Mutating a minibinder against D,D-heptose 1,7-bisphosphate phosphatase

The starting design was a 70-residue minibinder modeled with two helices, a strand and a loop against D,D-heptose 1,7-bisphosphate phosphatase from Actinomycetes. All structures and binding effects described here were computed, and none was measured.

Target sequence: MSEPVTIPPARPDALWDIVFLDRDGTLNERVVGGYVDDPERVVLLPGAAGAVARLNAAGLPVVVVTNQRGLATGRLSEEQYAAVTARIADLLAARGAWIDATFVCRHDHGQCDCRKPADGLFRQALAAAPWADPARCVMVGDMPGDVAPARGLGITAYQLGTDVPDLAATVERILR

Starting binder sequence: MRVEIIFKNERGELITIDVEAEDKRELVDRADKVVDEMAKKGYIPLTTDGKLVKDLEMYFDYIYYYKEEN

Backbone model:
């Protein structure tokens, strides 16, 4: 646990207050049968950087909510997590895009209320952004466990591959 | 508590490993270690419908929350 996370407010005329994104399977490719633990093998999904850049240009805070159970179990070190996180940020920045805040569940099963599909990461983000209305927030993720907790809080949610084909298409939809 | 994990390698070869433990958290912990070791040998676990597991954390969630029998 480090210093408190702050989320910059949305531009006053923005369509939404916060756009929440899952990381793996939404921004970057998952590793089949494994964890995203090697920064040199990080691959952004097609159109992801451009989609984030469009959200940034629209004045919308972009907030990542991610489960990283490997940190609790030792399958992923804090150094590996930081390196992967930095690499994703570098790949986004190369396309003029950025993430405004990240909330991470670092826990093993049964030890917290933040690991999705529990809603604790969203509640942490909303507590850090008291100006935000959940009804004016959006969540995009690739798994049912990403969207269900958001919907339970009144956040509009899109599941990639089910509700929308990819992040770029989702951003097209929510910015209309 | 126990779970059978079926693994598949690039050559299509299958191997099944049984994992046993006293409780759900220990079961997942032991399963995770087996999956890690098998990955070093080129094996990836299969879902119940025979597809390669693409989301390992969802797979362990499945073991923890829904694999409560036998």
């Amino acid at each position: 646990m480090s210093e408190p996370v702050t989320i910059p407010p949305a531009r006053p005329d923005a369509l939404w207050d916060i756009v929440f994104l899952d990381r793996d399977g939404t921004l970057n490719e998952r590793v089949v049968g494994g964890y995203v633990d090697d920064p040199e093998r990080v691959v952004l999904l097609p159109g992801a950087a451009g989609a984030v850049a469009r959200l940034n240009a629209a004045g919308l805070p972009v907030v990542v909510v991610t489960n990283q159970r490997g940190l609790a179990t030792g399958r992923l070190s804090e150094e590996q997590y930081a390196a992967v996180t930095a690499r994703i940020a570098d790949l986004l920045a190369a396309r003029g895009a950025w993430i405004d805040a990240t909330f991470v569940c670092r826990h093993d099963h049964g030890q917290c209320d933040c690991r999705k599909p529990a809603d604790g990461l969203f509640r942490q983000a909303l507590a850090a952004a008291p100006w935000a209305d959940p009804a004016r927030c959006v969540m995009v993720g690739d798994m049912p466990g990403d969207v269900a907790p958001a919907r339970g809080l009144g956040i509009t949610a899109y599941q990639l591959g089910t509700d929308v084909p990819d992040l770029a298409a989702t951003v097209e939809r929510i910015l209309r | 508590m126990r779970v059978e994990i079926i693994f598949k390698n690039e050559r299509g070869e299958l191997i099944t490993i049984d994992v046993e433990a006293e409780d759900k958290r220990e079961l997942v912990d032991r399963a995770d270690k087996v999956v890690d070791e098998m990955a070093k040998k080129g094996y990836i676990p299969l879902t119940t419908d025979g597809k390669l597991v693409k989301d390992l954390e969802m797979y362990f969630d499945y073991i923890y929350y829904y694999k409560e029998e036998n």

In the binder's first helix, D32 formed salt bridges with target R69 and R75, and D36 with R75. In its second helix, E57 paired with target R69 and R115, and D61 with R115. Binder I44 and residues 53 to 56 lay along the target loop running from R30 to Y35.

The L46H variant showed better predicted binding. Neither leucine nor histidine at this position in the third strand made steady contact with the target, so the effect was probably indirect. Elsewhere, binder V28, I44 and L52 gained packing against target H109, G33 and V32, respectively, while binder V53 lost its backbone hydrogen bond to G33. This design became the running best.

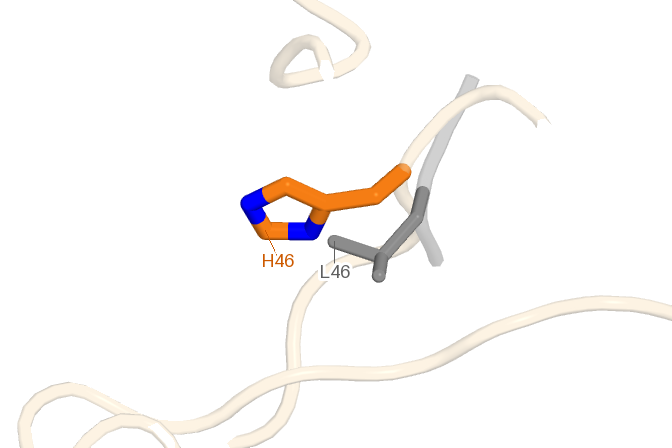
L46H, with no target residue near enough to draw, in the close-up colors of gray for the old side chain, orange for the new and blue for the target. In every panel, a dashed line is a polar contact in that particular model; the description keeps to bonds found in a majority of the models.

When K54S was modeled, the complex was strongly destabilized, and the binder had no reliable placement. The lysine, in the loop before the second helix, had only grazed target R30, which did not explain so large a loss. The mutation was dropped.

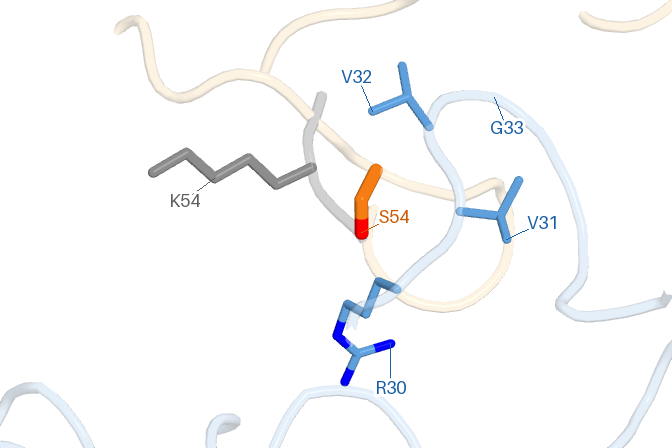
K54S with target R30, V31, V32 and G33.

The Y66K variant was predicted to bind far less favorably than the running best. Its position on the target became uncertain, although this second-helix tyrosine had made no steady contact there. The ring may have supported the binder's own fold, and it was retained.

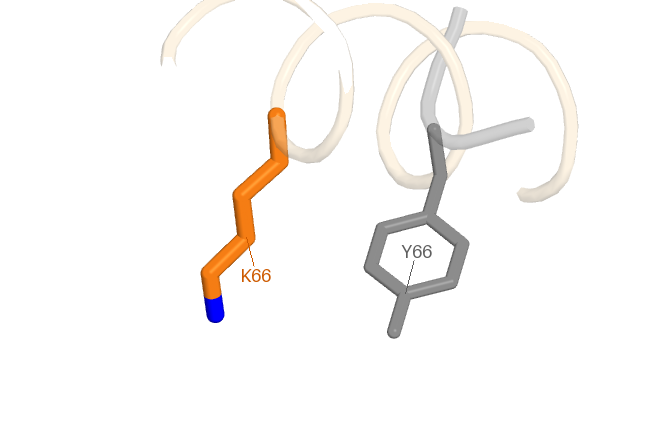
Y66K laid onto the earlier pose, with no target residue in range.

Introduced into the binder, E69A left the predicted affinity about the same. Neither residue at this loop position near the chain's end engaged the target steadily. Binder D32 lost a hydrogen bond to the backbone of target R75, at little apparent cost. The running best did not change.

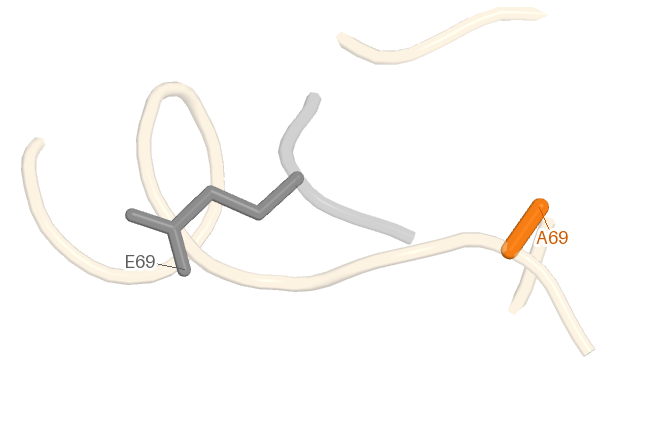
E69A with the old binder laid onto the new pose and no target residue in range.

Compared with the running best, L56Q produced much looser predicted binding and no dependable pose. The leucine, at the start of the second helix, had packed against target G34 and Y35. Exposed glycine backbone and an aromatic ring offer good surfaces for a nonpolar side chain, and probably suited the polar amide poorly. Leucine stayed.

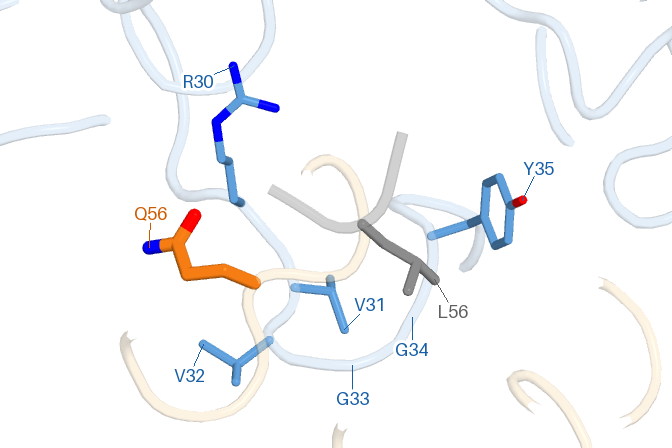
L56Q laid onto the earlier pose, by target R30 to Y35.

The F60I variant showed far poorer predicted binding and could not be placed with confidence. This second-helix phenylalanine had only brushed target Y35, R69 and H109. Isoleucine is also hydrophobic, so the ring's size or flatness may have mattered, and it was kept.

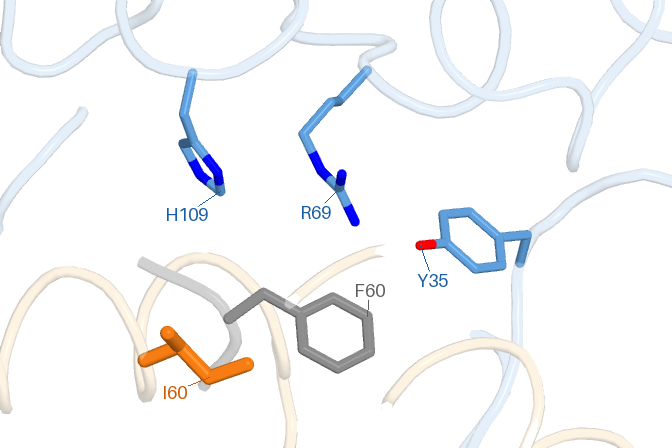
F60I laid onto the earlier pose, by target Y35, R69 and H109.

When E57D was modeled, the complex was greatly destabilized and its arrangement became doubtful. The glutamate had hydrogen-bonded to target Y35, packed against Y35 and R69, and formed salt bridges with R69 and R115. Aspartate keeps the charge but is one methylene shorter, so it probably could not reach all these partners together. The mutation was set aside.

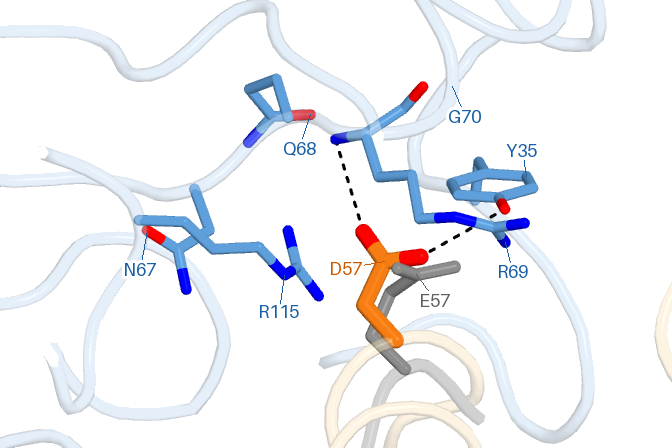
E57D among target Y35, N67, Q68, R69, G70 and R115.

The I44W variant was predicted to bind less favorably than the running best, and it lacked a trustworthy pose. From the third strand, isoleucine had rested on target V32 and G33. The much larger indole may have crowded this close approach, and it was not adopted.

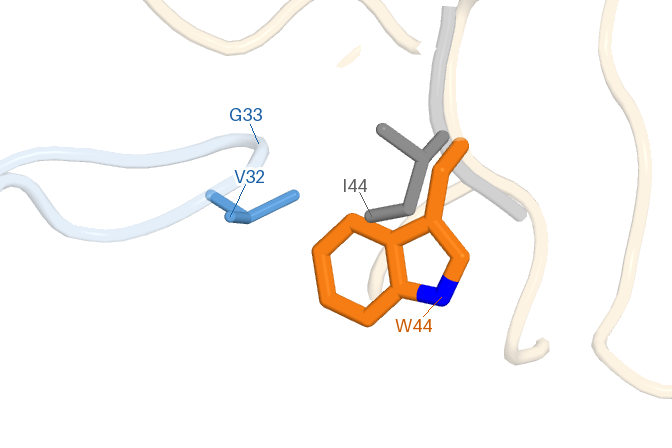
I44W beside target V32 and G33.

D32I severely compromised the predicted affinity and left the docking uncertain. In the running best, this first-helix aspartate had formed salt bridges with target R69 and R75 and hydrogen bonds to Y35 and the R75 backbone. An isoleucine side chain can make none of these bonds, which likely explained the loss. Aspartate remained.

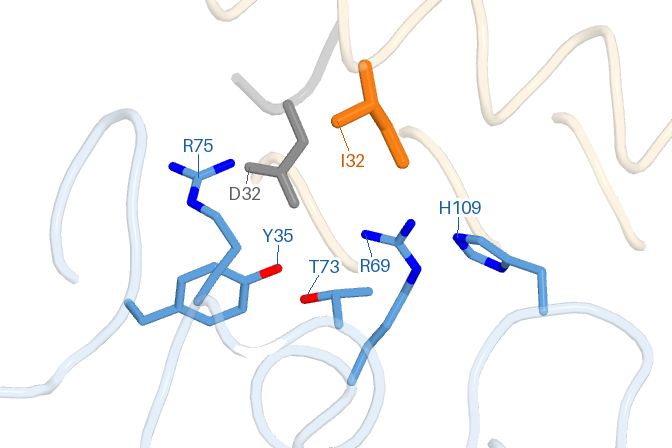
D32I among target Y35, R69, T73, R75 and H109.

L56E produced much looser computed binding than the running best, with no reliable placement, and was discarded. Like glutamine, glutamate put a polar group where leucine had covered target G34 and Y35. The target's many arginines evidently did not make an acid useful everywhere.

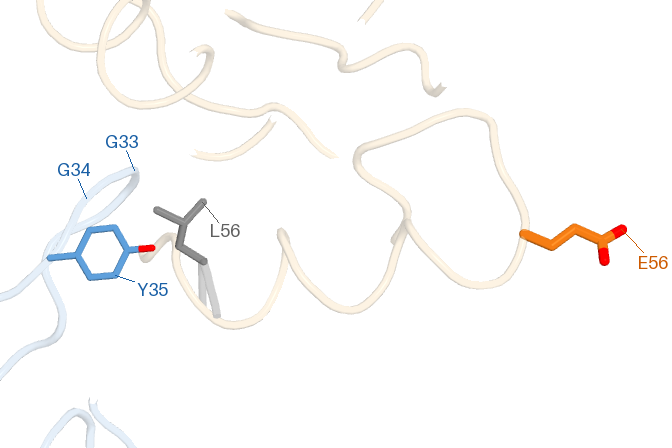
L56E laid onto the earlier pose, by target G33, G34 and Y35.

The F60L variant showed poorer predicted binding and an uncertain pose, and was not kept. The loss was smaller than with isoleucine, perhaps because leucine fits a helix better. Still, neither aliphatic residue replaced the ring near target Y35, R69 and H109.

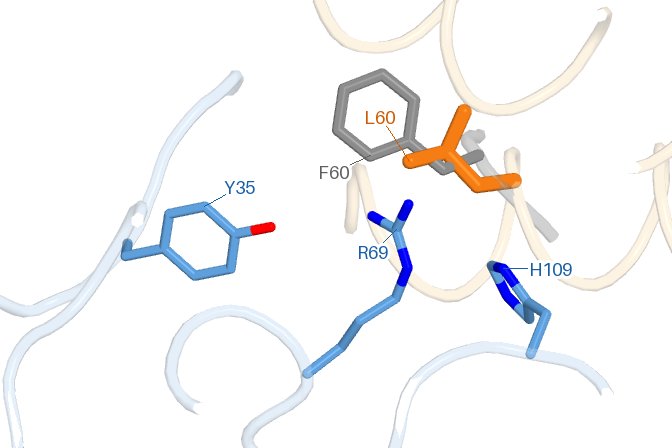
F60L near target Y35, R69 and H109.

When D55V was modeled, the complex was sharply destabilized and no convincing pose emerged. This loop aspartate had packed against target R30 and M143 and formed a salt bridge with R30. Valine is similar in size but uncharged, pointing to the lost ion pair as a likely cause. Aspartate was retained.

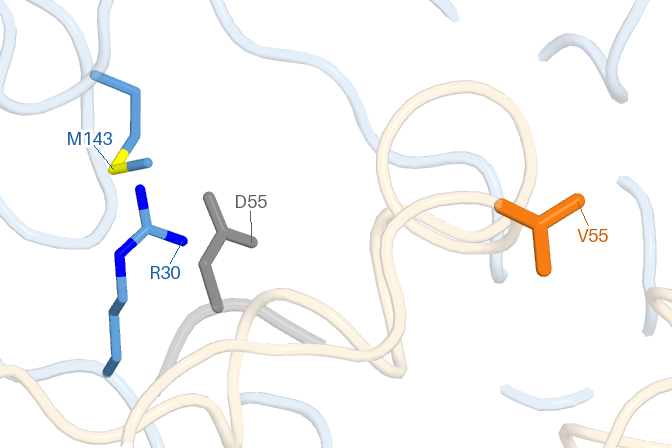
D55V laid onto the earlier pose, by target R30 and M143.

The F60E variant was computed to bind far less favorably than the running best and had no settled position. An acid might seem a natural partner for target R69, but this third substitute also lacked an aromatic ring. Phenylalanine stayed, apparently mattering more than its light contacts suggested.

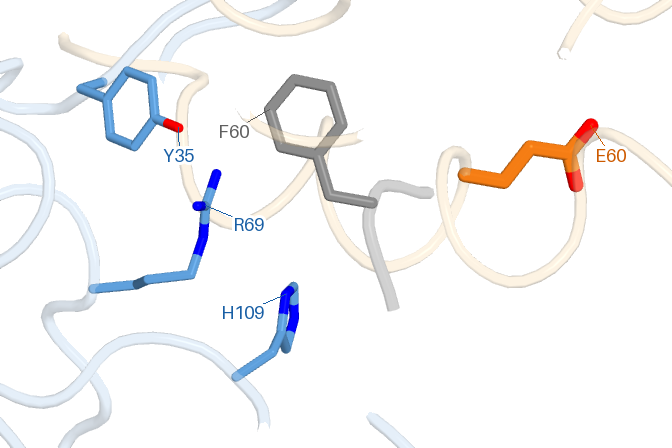
F60E laid onto the earlier pose, by target Y35, R69 and H109.

Introduced into the binder's loop, L52P lowered the predicted affinity and made the placement unreliable. Leucine had packed against target V32. Proline is shorter and restricts the backbone, so it may have both removed that contact and bent the loop. It was not carried forward.

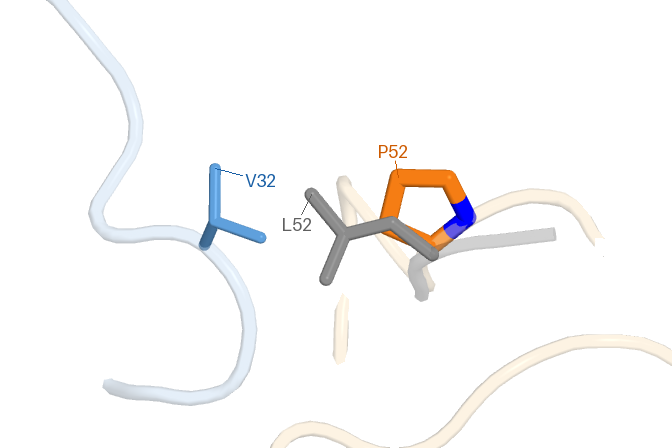
L52P beside target V32.

D55W gave much looser predicted binding than the running best, without a credible pose, and was dropped. Tryptophan could in principle stack on target R30 or M143, but like valine it apparently could not make up for the salt bridge.

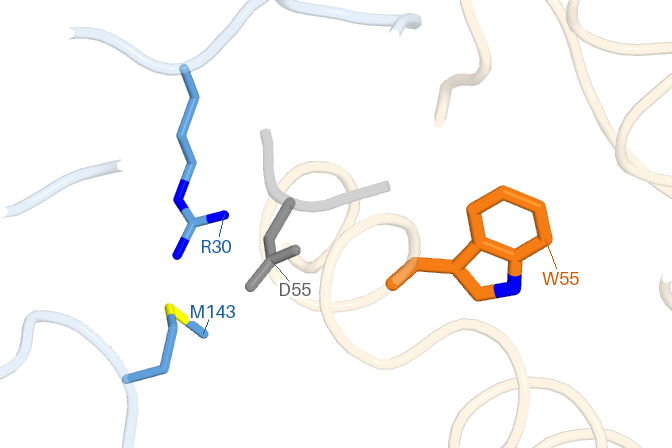
D55W laid onto the earlier pose, by target R30 and M143.

The T48I variant showed far better predicted binding. Neither residue at this third-strand position contacted the target steadily, but the binder shifted its pose. Binder L56 gained packing on target G33 and a backbone hydrogen bond with G34, while binder D55 moved near the like-charged target D24. Binder R25 lost its packing on target D108, and binder D32 lost its contacts with target Y35. Isoleucine favors strands and may have firmed up the fold, seating the binder better. This design, with L46H+T48I, became the running best.

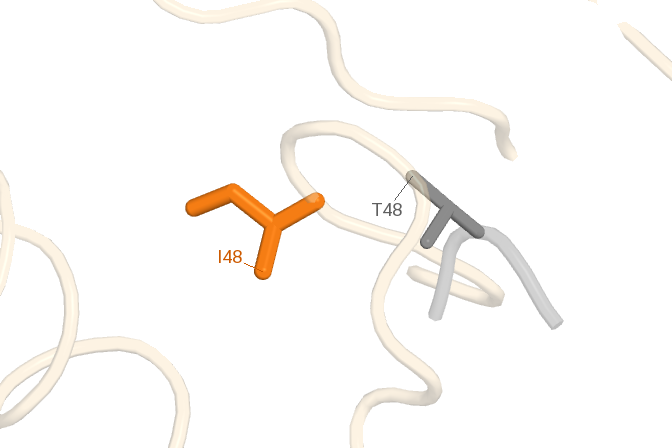
T48I with the old binder laid onto the new pose and no target residue in range.

When K54S was modeled on this new background, the complex was stabilized. Serine gave up the lysine's packing on target R30 but kept its backbone hydrogen bond with target V32. Binder V53 regained its backbone bond to target G33, while binder I44 lost contact with that glycine. The same mutation had been very costly before T48I, so its value seemed to depend on how the loop was seated. It joined the running best.

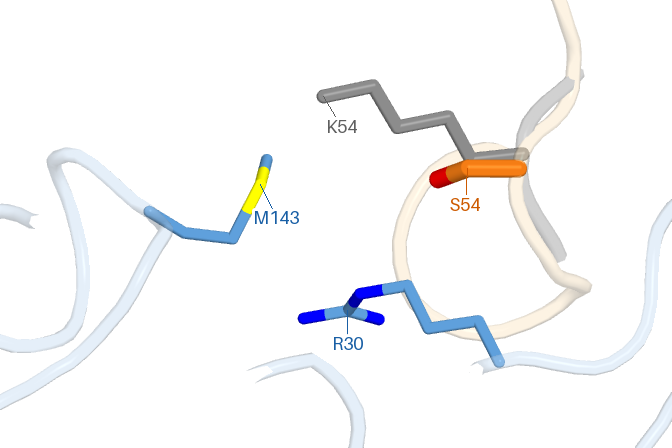
K54S with target R30 and M143.

The D55S variant was predicted to bind far less favorably than the running best and could not be positioned reliably. Serine removed the negative charge near target D24, but also the salt bridge with target R30. With valine, tryptophan and serine all faring badly, that ion pair seemed to outweigh any repulsion. Aspartate was kept.

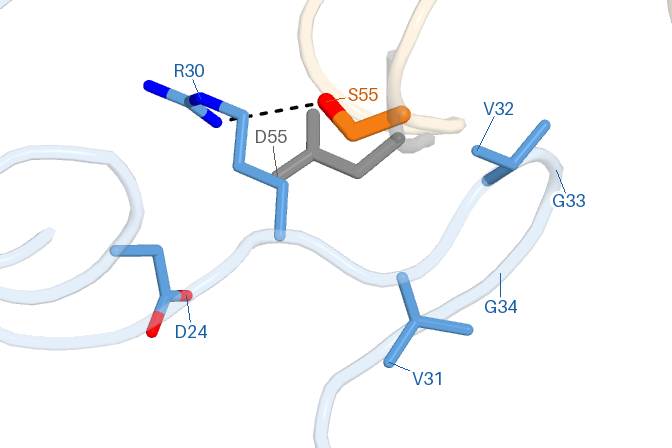
D55S with target D24 and R30 to G34.

The best design overall carried L46H+T48I+K54S. It was predicted to bind far better than the starting design, and its interface was modeled with confidence.

Final binder sequence: MRVEIIFKNERGELITIDVEAEDKRELVDRADKVVDEMAKKGYIPHTIDGKLVSDLEMYFDYIYYYKEEN

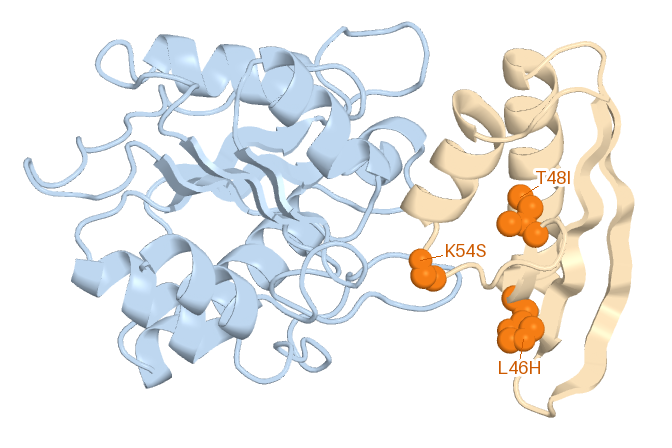
The final complex, with the target pale blue, the binder pale orange and the side chains that differ from the start as orange spheres.

Against this target, the predictions favor acidic side chains placed precisely against its arginines: binder D32 at R69 and R75, D55 at R30, and the longer E57 reaching R115 and Y35. Binder D36 and D61 added salt bridges to R75 and R115, though neither was varied. The predictions also favor nonpolar cover for the target's V32 to Y35 stretch, from binder L56 and a modestly sized I44, along with backbone hydrogen bonds from binder residues 53, 54 and 56. Binder position 60 did best with an aromatic ring, which in the final model packed against target R69, H109 and R115.

The modeled gains came from histidine at binder position 46 and isoleucine at 48, both without direct contact, and from serine at 54 once I48 was present. The predictions argue against neutralizing binder D32 or D55, shortening E57, making L56 polar, placing tryptophan at 44 or proline at 52, and replacing the ring of F60 or Y66.